Mutating a minibinder against a bacterial restriction endonuclease

Our target is a restriction endonuclease from Alphaproteobacteria, or possibly one domain of it. Its sequence is: MLDDENRRLIMDRLGGAVDDLVADLYSDTAGGVSVVQEAEITSRLCQRLEDRLDNSPAGEYVFRVIAQSLPDRGPNSMEKLFGADLFLSISLDGADGFDKGIFIQAKYDRNINRTELKDACRRMEAIAERQGVYVWVYEPDGVKVLSSHQVSQMKQNSLTGIQPRTMTGFTGRIVDCYAGSRAWGIPSTGDRRKLVAERLLEARASNLLDIKLKKDRG

The site spans helices and loops and mixes hydrophobic side chains with charged ones. We approach it with a 67-residue helical minibinder, starting from this sequence: SLRAQIDAAIEALADYQAEAKRLLAQSGGAGAAQLRKELDDKEIRMIKHLRYLITRKHEERHRNGEN

The predicted pose of the binder on its target:
Amino acid sequence: MLDDENRRLIMDRLGGAVDDLVADLYSDTAGGVSVVQEAEITSRLCQRLEDRLDNSPAGEYVFRVIAQSLPDRGPNSMEKLFGADLFLSISLDGADGFDKGIFIQAKYDRNINRTELKDACRRMEAIAERQGVYVWVYEPDGVKVLSSHQVSQMKQNSLTGIQPRTMTGFTGRIVDCYAGSRAWGIPSTGDRRKLVAERLLEARASNLLDIKLKKDRG
Amino acid sequence: SLRAQIDAAIEALADYQAEAKRLLAQSGGAGAAQLRKELDDKEIRMIKHLRYLITRKHEERHRNGEN
């Protein structure tokens, strides 16, 4: 069982890293001479998360992170199969650990389209449990996270009337086992690179981020 | 094999989504809403079948000691 100190350190490290990197990418890329689409910023975020978090400690745990992207597919039929820009795989080592997968559609705050989000969430819910479906909204200072239920209740092309979670809070829901699909988890045993590649093809997402939280002293 | 069934189901779903998009682009009037509903309903059934296959693959991997 994950104790409170390890839980807090994991939440702060992952949530903080995501928010910091999104803030950097949002201000530098979105404010520059070109507009970066959600799939590209998500790819850059995933790569920077691997660079920052892989081999980083959080209490008794160490992050082991792999980011993998598909080439830009544009209107590739496979990429639009379930509507996800990112497949997040997260695992906790230990007797009470887990392997979980989450389908995520990502949007800049200025590009929210509730019909598009509802359609994507409907497809993602059909392939994953409702607990495995989320939307990440990129803002100038980090990420806001919506559940698929919150998306179903949207009345506007904005977060008006919605109480999104922070990335830190979302990480807490994952490690508390309220978020994530166990059917889509990447097992901790076996050839990690092979399993990641297989899952990326099955999830038909633009990006896969595999996060394993390994016990440092085995 | 179950992997082959999953690959085939993914391909069938991708082909179906492309065809459904084409059919909706050709439709109009009051019938378009009903067509959209029928196409969406079938798409969801195909996705749920794929979910079933993936779940079976994970159960077989676990049973075979690939935990």

The complexes we discuss are computer models, and every binding outcome is a prediction drawn from them, with nothing measured. We compare each mutant with the baseline, the best design so far. Mutations are always in the binder.

We begin with E11->L + R51->M. E11, on the first helix, grazes target M78, while R51, on the second, lies against target I127 and forms a salt bridge with E129. The change seems to hurt predicted binding badly, and we discard it. No reliable bound structure emerges. Losing the salt bridge may be responsible, but this pair cannot separate the two mutations.

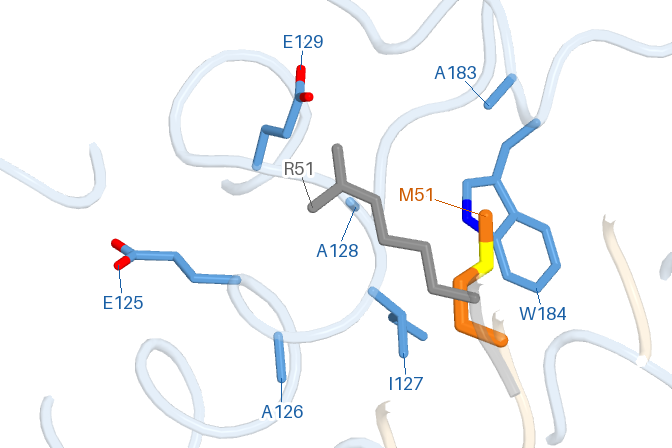
R51->M is shown with the old side chain gray, the new one orange, and target residues, including I127 and E129, blue. Throughout, dashed lines are the polar contacts of just the one model drawn; some don't hold up in repeat predictions, and the text doesn't count them.

R51->E alters only that arginine, the partner of target E129. The prediction is a large decrease in binding, so R51 stays. Again the binder finds no convincing placement. Glutamate would put one acid beside another, and like methionine it probably fails to supply a positive charge this spot needs.

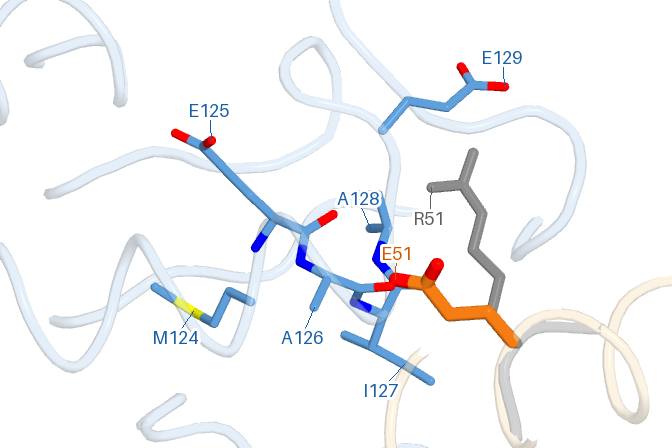
R51->E is overlaid on the baseline complex near target I127 and E129.

N67->Q lengthens the binder's terminal residue, whose backbone hydrogen-bonds to target T189. Introducing it leaves predicted affinity about the same, and we keep the baseline. The glutamine makes no lasting contact, which suggests that this tail interaction contributes little.

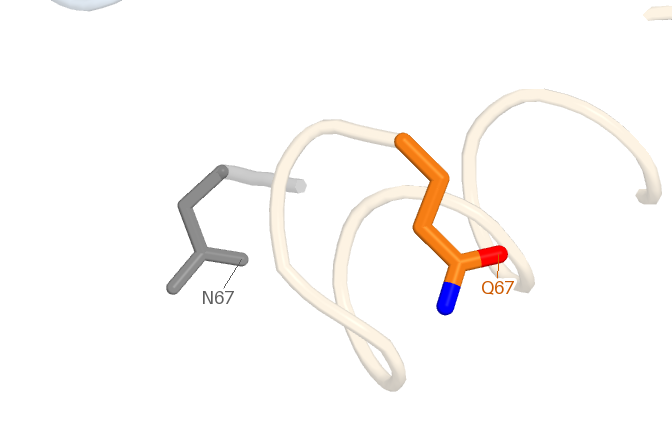
N67->Q is shown with the old binder overlaid on the new pose and no target residue close enough to draw.

Here we examine K57->N + R61->E. K57 forms salt bridges with target E198 and E202, R61 pairs with E198, and both sit near the target's positive R199. Modelled binding is essentially unaffected, so the baseline stands. N57 only brushes E202, while E61 pairs with R199 but lies near E198. Elsewhere, binder R3 reaches target E202 and binder H58 meets target W184. Gains and losses may be cancelling.

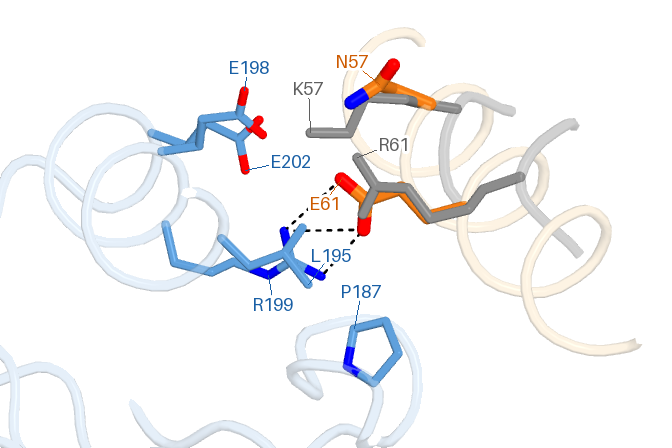
K57->N + R61->E is shown with target E198, R199 and E202.

Now take R51->W + H58->F. R51 pairs with target E129, and H58 hydrogen-bonds to target R199 and the backbone of A183. This change seems to do great harm to predicted binding, and we drop it. There is no trustworthy complex to inspect, but these aromatic rings probably cannot replace the polar interactions. Removing R51 could be enough by itself.

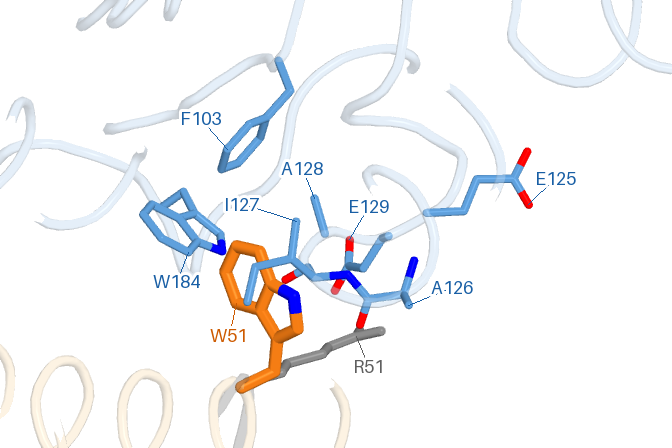
R51->W is overlaid on the baseline complex near target I127, E129 and W184.

R61->E, on its own, reverses the charge that pairs with target E198 and sits near R199. The predicted effect is an increase in binding, and this becomes our baseline. E61 forms a salt bridge with R199 while accepting E198 as a like-charged neighbour. The trade plausibly pays because binder K57 already serves E198, leaving each target charge with a partner. That would also explain why the benefit disappears alongside K57->N.

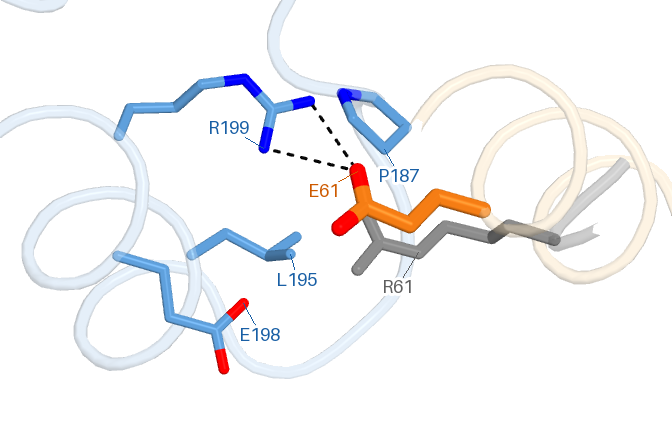
R61->E is shown with target P187, L195, E198 and R199.

Next is H58->W. In our new baseline, H58 rests against target W184 and R199 and hydrogen-bonds to R199, E202 and the A183 backbone. Introducing tryptophan leaves computed affinity roughly unchanged, so we retain histidine. W58 lies against target R182 and A183 and bonds to the R182 backbone. Binder E11 gains a salt bridge to target R204, but binder E61 and R36 lose theirs, apparently an even exchange.

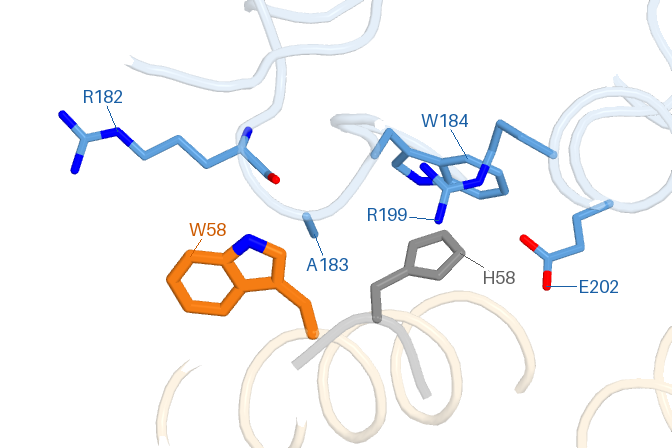
H58->W is shown with target R182, A183, W184 and R199.

Consider D40->Y, where the aspartate both touches target R122 and forms a salt bridge with it. Predicted binding is diminished, and D40 stays. Tyrosine still lies against R122, and binder E43 picks up a salt bridge with target R123. Presumably neither makes up for the lost charge pair.

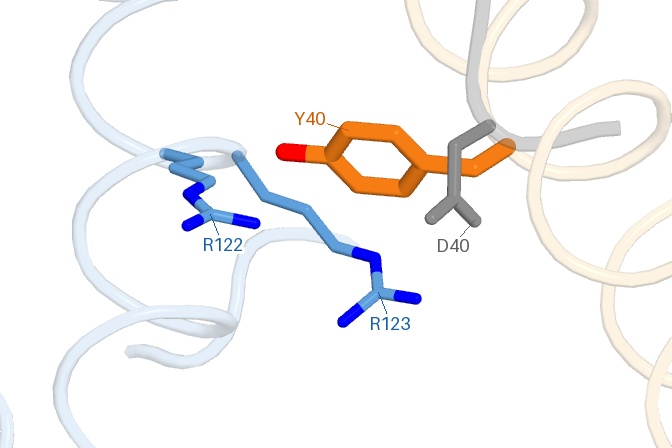
D40->Y is shown with target R122 and R123.

K57->Y + H58->W replaces the lysine that bridges target E198 and E202 and the histidine bonded to A183, R199 and E202. The change seems to hurt severely in the prediction, and we leave it behind. No dependable binding mode appears. Since H58->W alone is tolerated, suspicion falls on losing the lysine or on crowding two large rings together.

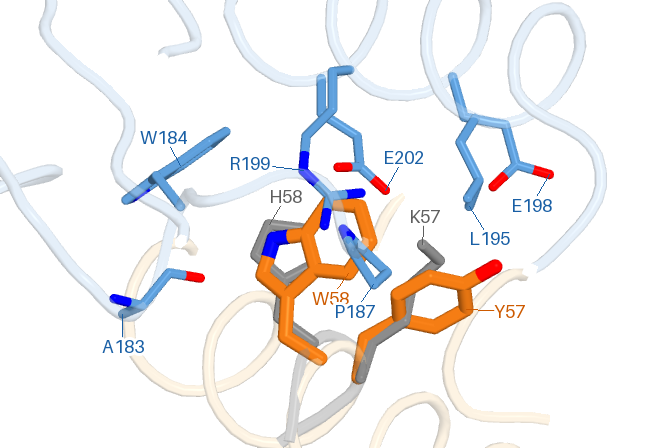
K57->Y + H58->W is overlaid on the baseline complex near target W184, E198, R199 and E202.

In L13->Q + K48->N, the leucine contacts target L81, and the lysine only skims target A126. We get a large predicted decrease in binding and keep neither mutation. The model cannot place this binder with confidence. A polar glutamine beside hydrophobic L81 is a likely cause, though asparagine could also weaken the second helix.

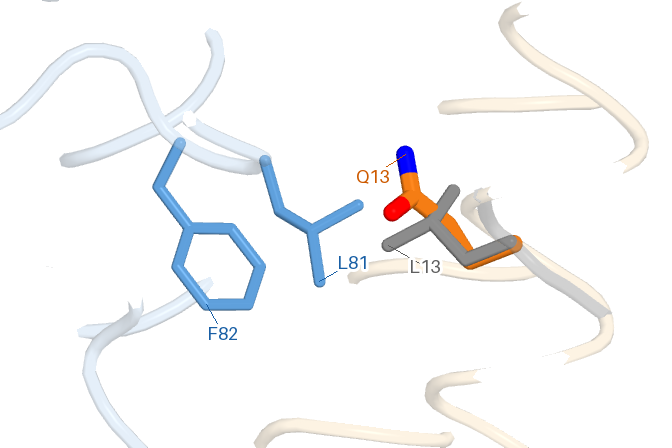
L13->Q is overlaid on the baseline complex near target L81 and F82.

H58->R returns us to the histidine nestled against target W184 and hydrogen-bonded to A183, R199 and E202. Introducing arginine lowers predicted affinity, so the baseline holds. R58 touches A183 but loses those hydrogen bonds and brings positive charge close to R199. Repulsion may be why it fares worse than neutral tryptophan, which also finds a replacement hydrogen bond.

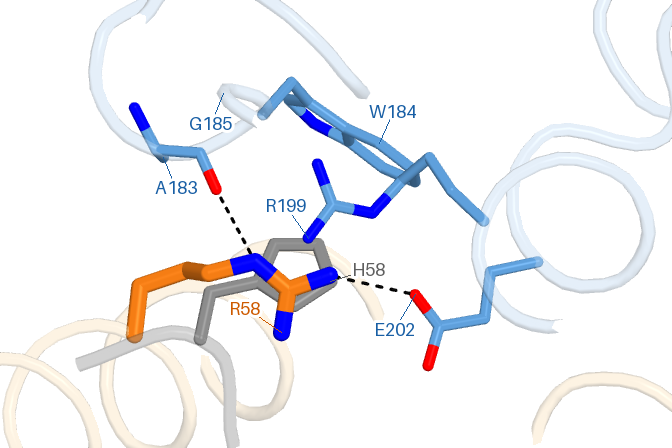
H58->R is shown with target A183, W184 and R199.

Here we look at K57->Y + E61->R. K57 pairs with target E198 and E202, and E61 with target R199. Modelled binding is weakened, and we pass over this mutant. Y57 makes only glancing contact with the two acids, while R61 pairs with E198. Undoing R61->E probably accounts for some of the loss, so the tyrosine's share is unclear.

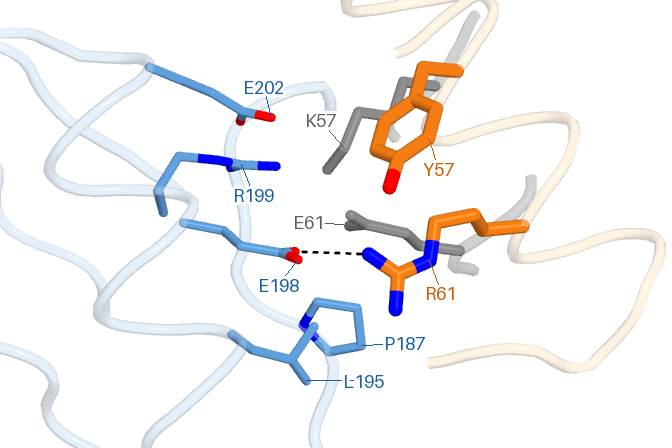
K57->Y + E61->R is shown with target E198, R199 and E202.

Q17->G + I47->L involves both helices. Q17 touches target L81 and hydrogen-bonds to its backbone, while I47 sits among target F82, R123, A126 and I127. The change seems to hurt predicted binding, and is not carried forward. G17 has no stable contact, and L47 no longer reaches I127. Either loss could matter, as could glycine's tendency to loosen a helix.

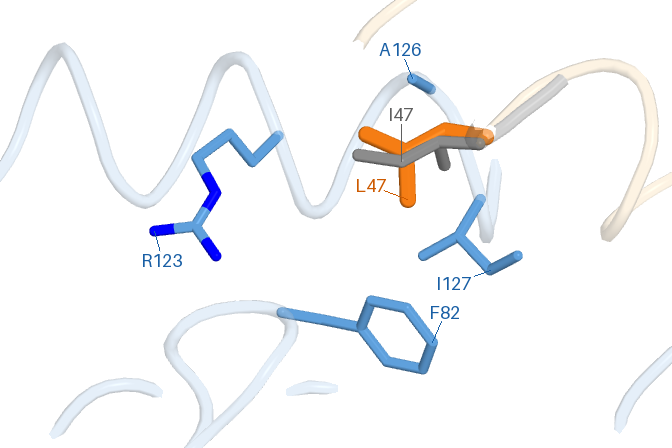
I47->L is shown with target F82, R123, A126 and I127.

In E43->F + K48->R, the glutamate pairs with target R122 and touches R123, while the lysine grazes A126. The prediction shows no real change in binding, so we keep the baseline. F43 lies against target L81 and R123, and R48 still only grazes A126. Binder D41 replaces D40 as a partner for R122, and binder Q17 loses its hydrogen bond. Added packing may offset the lost polar contacts.

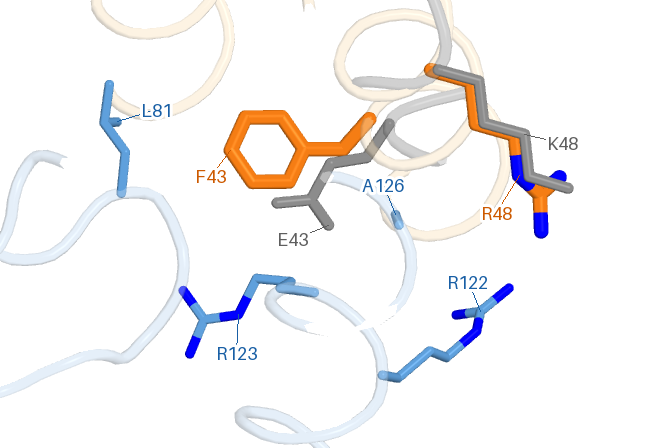
E43->F + K48->R is shown with target L81, R122, R123 and A126.

Now comes I10->L + H62->R. I10 has slight contact with target L81 and R204, and H62 has no consistent partner. Introducing the pair raises predicted affinity, giving us a new baseline. L10 settles against R204, while R62 forms a salt bridge with target D99 and a hydrogen bond to the G185 backbone. Those new polar contacts are an attractive explanation, but neither mutation is tested alone.

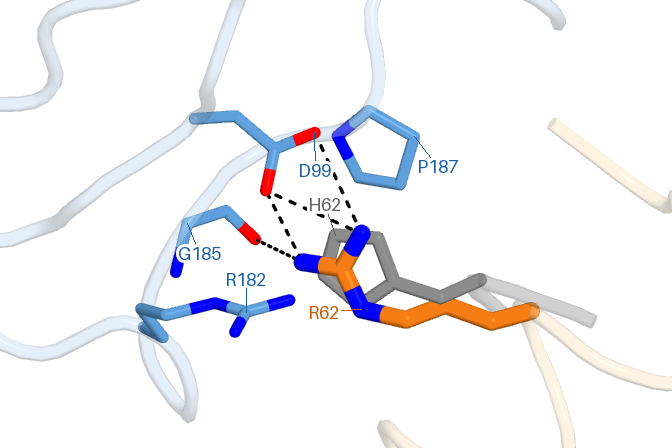
H62->R is shown with target D99, R182, G185 and P187.

We turn to D40->E + L50->P. D40 pairs with target R122, and L50 rests on target F82. Predicted binding is sharply diminished, and we reject both mutations. No credible complex forms in the model. Proline probably disrupts the second helix, whereas glutamate preserves the charge, though we cannot separate their effects.

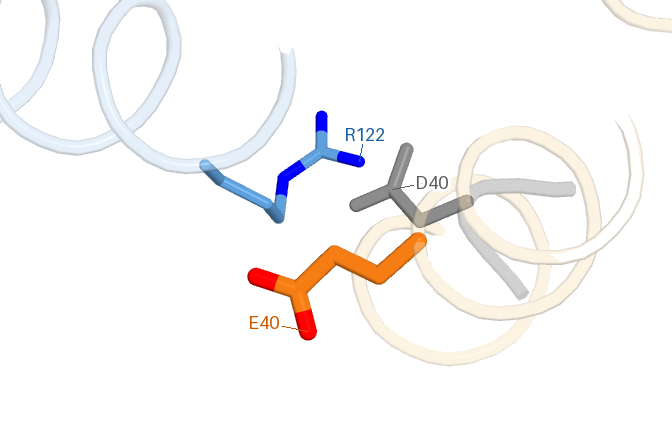
D40->E is overlaid on the baseline complex near target R122.

The best design overall carries I10->L + R61->E + H62->R. It ranks far above the start in predicted binding, with a confidently modelled interface. Its sequence is: SLRAQIDAALEALADYQAEAKRLLAQSGGAGAAQLRKELDDKEIRMIKHLRYLITRKHEEERRNGEN

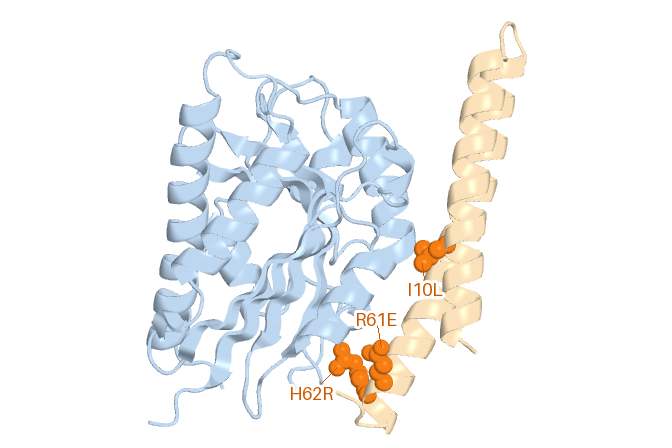
The whole final complex shows the target in pale blue and the binder in pale orange, with side chains that differ from the start as orange spheres.

So what does this target want? The predictions favor a hydrophobic face, with binder L13, I47 and L50 covering the patch formed by target L81, F82 and I127, and binder I54 against target W184. Around it, they favor matched charges: an acid at binder position 40 for target R122, arginine at 51 for E129, lysine at 57 for E198 and E202, and an acid at 61 for R199. Leucine at 10 and arginine at 62, facing target R204 and D99, are favored as a pair. Binder Q17 and H58 supply hydrogen bonds to the target's backbone, with tryptophan tolerated at 58 as a single change.

The predictions argue against giving up the positive charge at binder position 51, trading the acid at 40 for a ring, or putting arginine at 58. Less certainly, because these come from paired mutations, they also discourage a polar residue at 13, tyrosine at 57, and glycine or proline within the contacting helices.